User: Which surface of the target does this binder cover? The target is a PadR N-terminal domain-containing transcription regulator from Streptomycetaceae, and the binder is a 92-residue minibinder.

Target: MNPYEVERRTLLTPVLLLLLAERGGHGYELVRRLVDMGWPDAESAHVYRVLRGLETCGAVTSHWDASDHGPARRVYAVTHQGAMELALWFVRLGELHGILHVFLERYVQLTDAAAGAGDDRPSAPLSTDRASTEPPSVDPSSTVHMRRIRK

Starting binder: SPLREYQAFMGGFENFFVDLLKVFYEERGTNDMSFDEFSALLKDLGKAYRDFRKEAQRIFEEGVRKGEDFRPKLQEAFREFVEELKRVLEAH

Advisor: The binder's first two helices cover a largely nonpolar helical face of the target, from His80 past Met84 and Val91 to Glu95. Its first and third helices also meet the target's tail, from Pro135 to Arg150. All structures and binding outcomes here are computed, not measured. Each candidate is compared with the template, the best design so far.

User: What happens with glutamine 57 to asparagine, in binder helix 2? The glutamine grazes target His101 and Val102.

Advisor: Computed binding stays about level, so the template stands. Asn57 grazes only His101, suggesting that little depends on this position's reach.

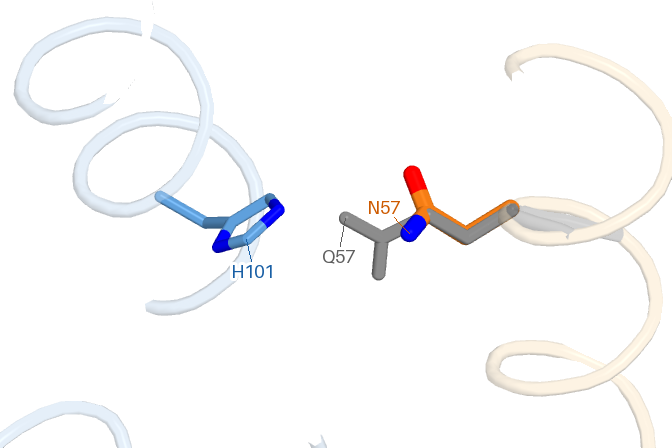
Glutamine 57 to asparagine beside target His101, with the old side chain gray, the new one orange and target residues blue. Only one of the repeated predictions is pictured each time, with dashes for its possible hydrogen bonds; the text follows the consensus of the predictions, so the two can differ.

User: And glutamate 27 to tryptophan? This helix 1 residue forms a salt bridge with target Arg147.

Advisor: Computed binding goes down sharply, and no reliable complex is predicted. Losing the charge pair may be responsible, as may the ring's bulk.

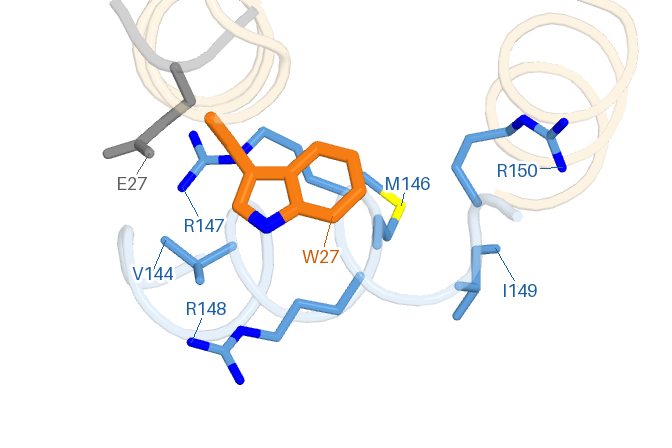
Glutamate 27 to tryptophan near target Met146, Arg147 and Arg150.

User: Phenylalanine 38 to lysine? The ring, on helix 2, rests against target His80, Ala83 and Met84.

Advisor: Computed binding goes far down, leaving the binder's placement uncertain. A charged group is probably costly to bury in this mostly nonpolar patch.

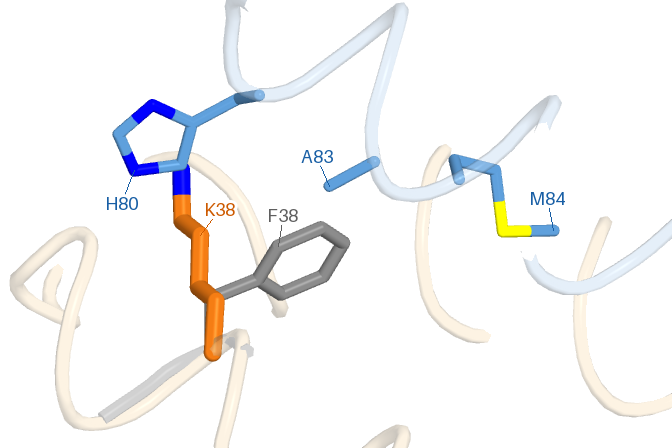
Phenylalanine 38 to lysine with target His80, Ala83 and Met84.

User: What about leucine 21 to valine, where helix 1 touches target Met84 and Leu88?

Advisor: Down goes computed binding, by a wide margin and with no trustworthy pose. Valine is also nonpolar, but it is shorter and less suited to helices, and either could matter.

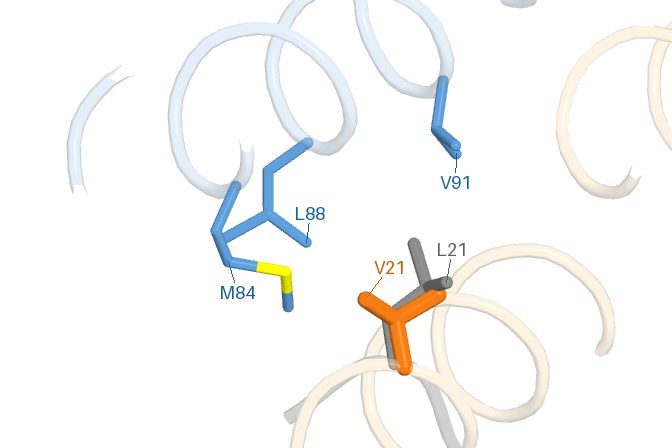
Leucine 21 to valine with target Met84, Leu88 and Val91.

User: Suppose helix 2 takes both phenylalanine 35 to histidine and glycine 46 to tryptophan. Phe35 lies against target Val78, Thr79 and His80, with a backbone hydrogen bond to His80, while Gly46 skims target Phe90.

Advisor: The pair sends computed binding steeply down, and its contacts cannot be assigned. Histidine may be too polar or tryptophan too large, but their effects are not separated.

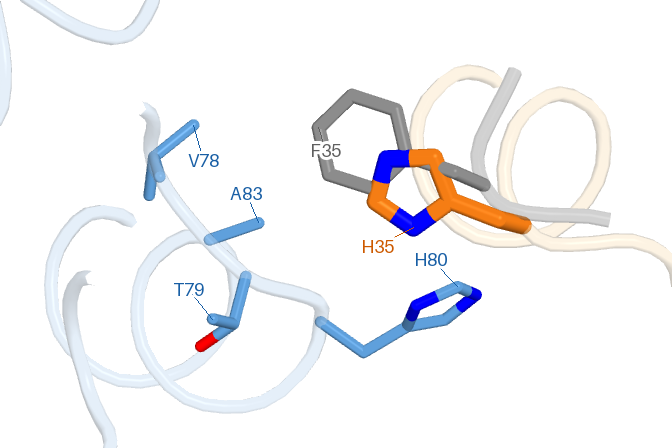
Phenylalanine 35 to histidine with target Val78, Thr79 and His80.

User: How about arginine 28 to methionine with leucine 42 to phenylalanine? Arg28, on helix 1, touches the target's like-charged Arg150. Leu42, on helix 2, covers target Ala83, Met84 and Ala87.

Advisor: Computed binding goes down heavily, with no dependable pose. Perhaps the ring crowds the target helix, outweighing any relief of repulsion, though either substitution could be responsible.

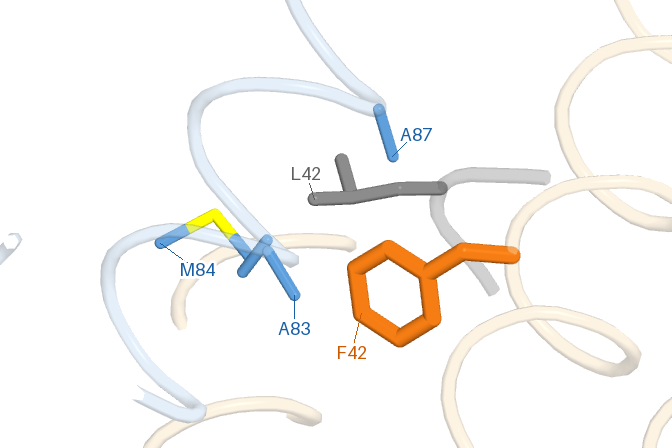
Leucine 42 to phenylalanine with target Ala83, Met84 and Ala87.

User: Glutamate 14 to lysine? On helix 1, Glu14 touches target Val91 and sits near target Glu95.

Advisor: Computed binding goes up greatly, and this candidate becomes the template. Lys14 keeps the Val91 contact and forms a salt bridge with Glu95. The binder shifts and its Phe16 leaves target Val138, but turning repulsion into attraction apparently matters more.

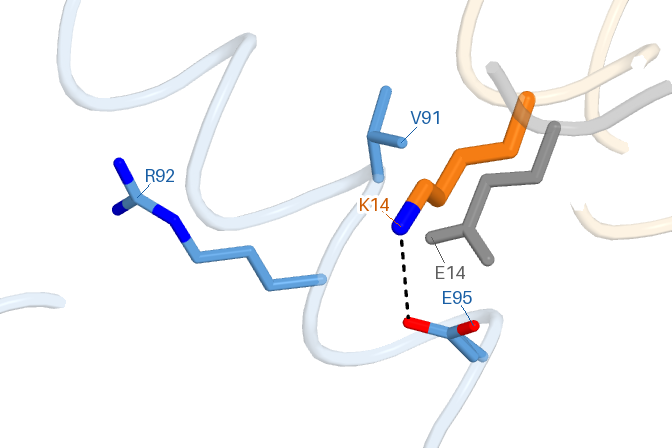
Glutamate 14 to lysine with target Val91, Arg92 and Glu95.

User: What does arginine 53 to proline do? This helix 2 arginine now touches target Gly94 and hydrogen-bonds to its backbone.

Advisor: It takes computed binding down. Pro53 has no lasting target contact, and the binder gains contacts on the tail while losing others at target Ala87, Leu88 and His101. The lost hydrogen bond and proline's tendency to distort helices are both plausible causes.

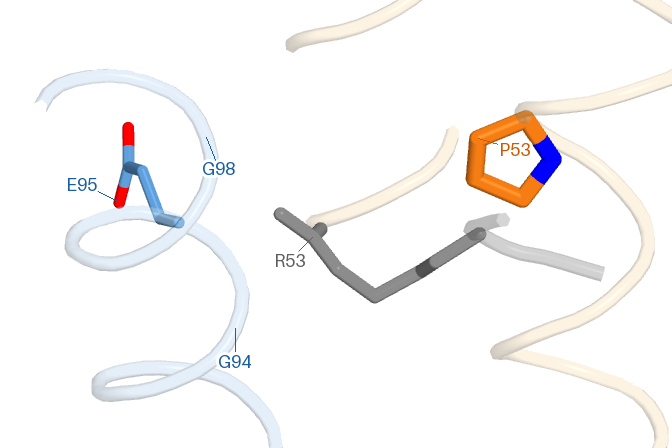
Arginine 53 to proline with target Gly94, Glu95 and Gly98.

User: And lysine 14 to leucine, at the contact with target Val91 and Glu95?

Advisor: Computed binding goes a long way down, and no convincing pose emerges. Merely avoiding a negative charge seems insufficient here; the salt bridge itself probably contributes.

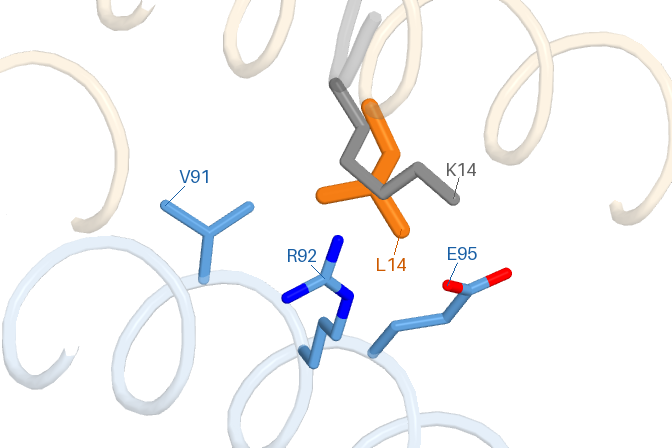
Lysine 14 to leucine with target Val91, Arg92 and Glu95.

User: Alanine 8 to histidine with threonine 30 to serine, both in helix 1? Ala8 brushes target Glu134, and Thr30 touches target His80.

Advisor: There is little change in computed binding, and neither is kept. Ser30 still meets His80 and His8 finds no stable partner, which may explain the tolerance, although binder Gln57 loses target His101.

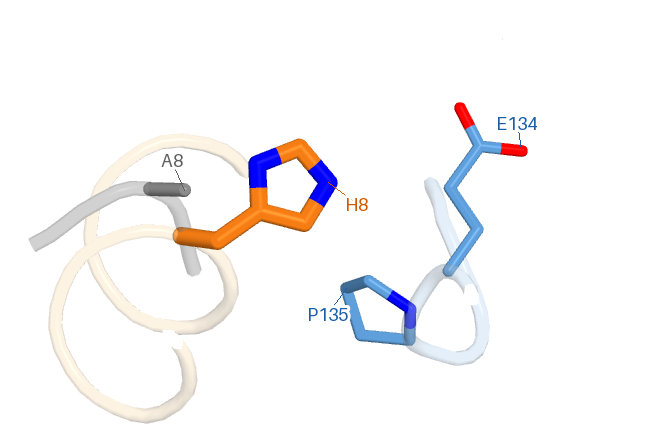
Alanine 8 to histidine near target Glu134 and Pro135.

User: What of phenylalanine 24 to valine with phenylalanine 35 to valine? Phe24, in helix 1, has no consistent target contact, while Phe35 meets target Val78, Thr79 and His80.

Advisor: Computed binding goes up, and both substitutions enter the template. Val24 stays off the target, and Val35 touches the same residues, without the backbone hydrogen bond in this pose. Binder Leu21 gains target Ala87, while binder Leu42 loses Met84. Smaller nonpolar side chains may let the helices settle better, but neither substitution can be credited alone.

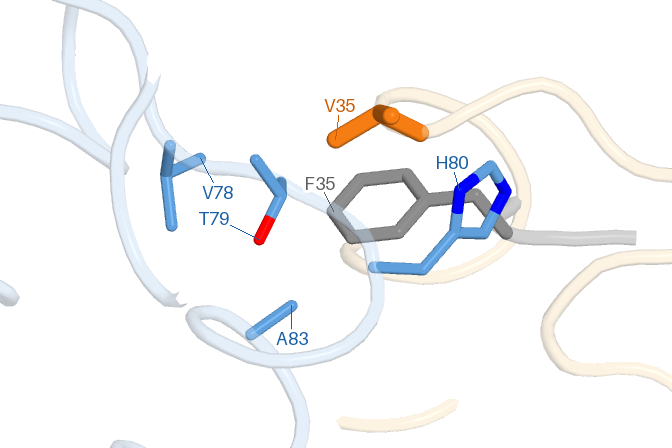
Phenylalanine 35 to valine with target Val78, Thr79 and His80.

User: Phenylalanine 13 to isoleucine with valine 23 to glutamine? Neither helix 1 residue steadily touches the target in this template.

Advisor: Computed binding holds roughly steady, so the template stays. Ile13 remains unengaged, while Gln23 hydrogen-bonds to target Arg150. Binder Thr30 loses target His80, possibly offsetting that gain.

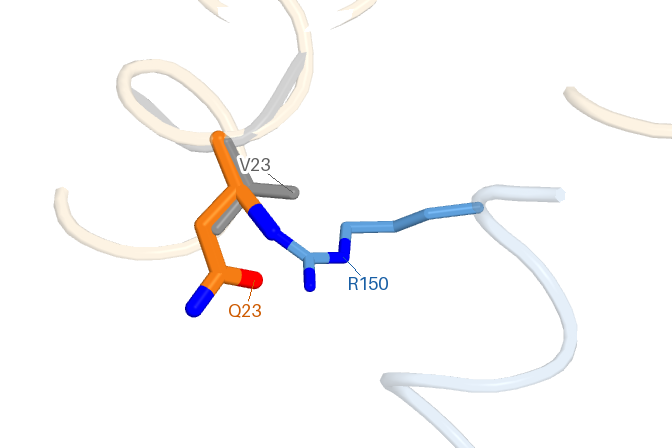
Valine 23 to glutamine beside target Arg150.

User: And phenylalanine 13 to alanine, at that same unengaged position?

Advisor: Computed binding hardly moves, and the substitution is left out. Ala13 grazes target Pro135, binder Phe9 gains Glu134 and Pro135, and binder Phe16 regains Val138. The tail seems to accept several comparable arrangements.

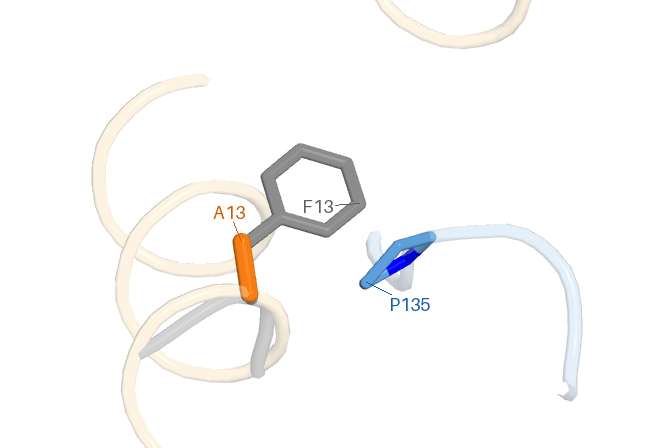
Phenylalanine 13 to alanine beside target Pro135.

User: Serine 39 to leucine? From helix 2, the serine just reaches target Ala83.

Advisor: Up goes computed binding, and Leu39 joins the template. It nestles against target Ala21 and Ala83, probably covering nonpolar surface that the small, polar serine leaves open.

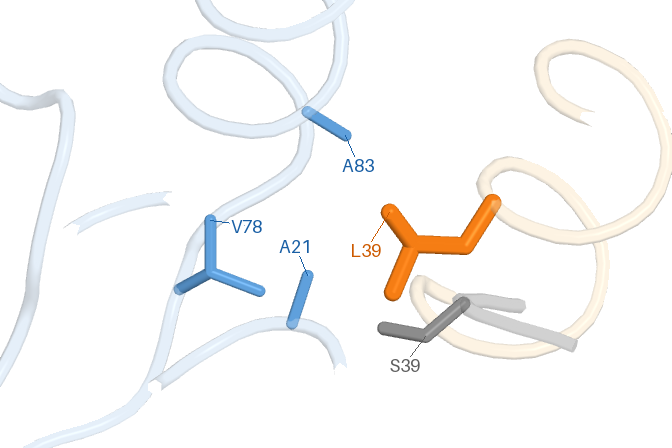
Serine 39 to leucine with target Ala21, Val78 and Ala83.

User: How does lysine 86 to glutamine fare? The lysine, on helix 3, leans on target Met146.

Advisor: Computed binding is essentially unchanged, so Lys86 stays. Gln86 only brushes target Thr143 and Met146, while binder Leu89 picks up Val144, perhaps compensating.

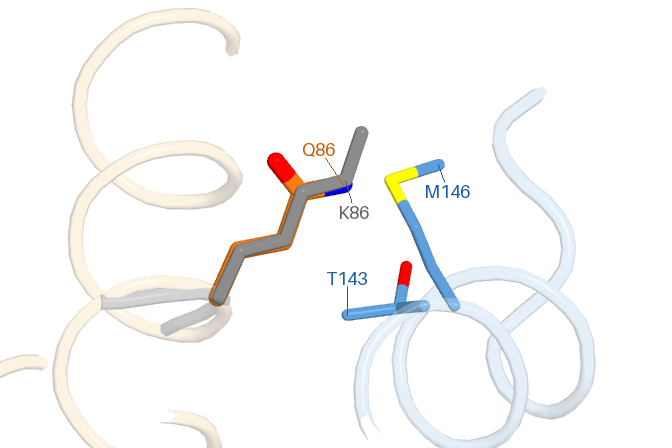
Lysine 86 to glutamine with target Thr143 and Met146.

User: Alanine 8 to serine? Ala8 now sits against target Thr133.

Advisor: This leaves computed binding about the same, and Ala8 is retained. Ser8 holds no steady contact, so the Thr133 contact appears dispensable.

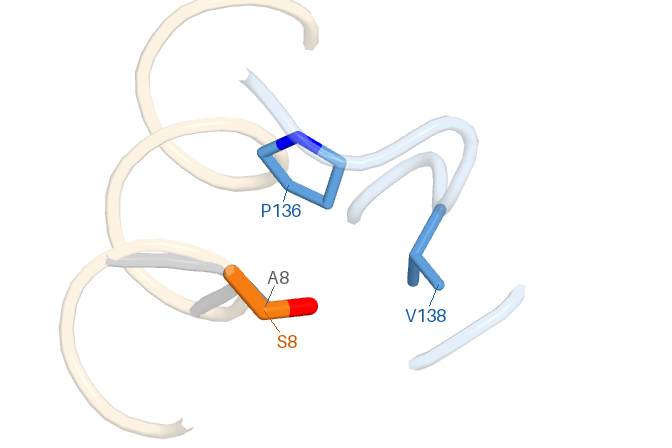
Alanine 8 to serine with target Pro136 and Val138.

User: Which candidate is best overall, and what does this target want?

Advisor: The best carries glutamate 14 to lysine, phenylalanine 24 to valine, phenylalanine 35 to valine and serine 39 to leucine. Its computed binding is far above the start's, with a confidently predicted interface.

Final binder: SPLREYQAFMGGFKNFFVDLLKVVYEERGTNDMSVDEFLALLKDLGKAYRDFRKEAQRIFEEGVRKGEDFRPKLQEAFREFVEELKRVLEAH

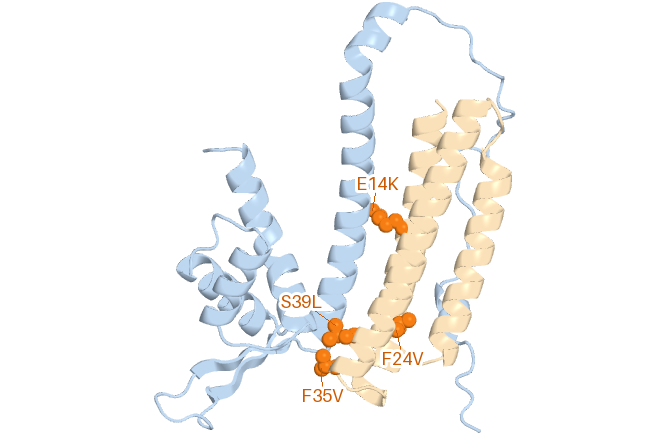
The final complex, with the target pale blue, the binder pale orange and side chains that differ from the start as orange spheres.

The predictions favor a closely fitted nonpolar face against the target helix. Binder Leu21, Phe38 and Leu42 cover the stretch from target His80 to Ala87, and binder Leu39 extends that face to Ala21. Binder Val35, favored together with Val24, sits by target Val78 and has its backbone hydrogen bond to His80 in the final model. Farther along, the predictions favor a positive side chain at binder position 14, facing target Glu95, and binder Arg53 reaching the backbone of Gly94.

They disfavor charge at binder position 38, shortening Leu21 to valine, proline at 53, and glutamate or leucine at 14. Added bulk at 42 or 46 and histidine at 35 are suspect, though seen only in paired substitutions. Near the target's tail, binder positions 8, 13, 23 and 86 tolerate the substitutions tried, but position 27 strongly favors glutamate over tryptophan.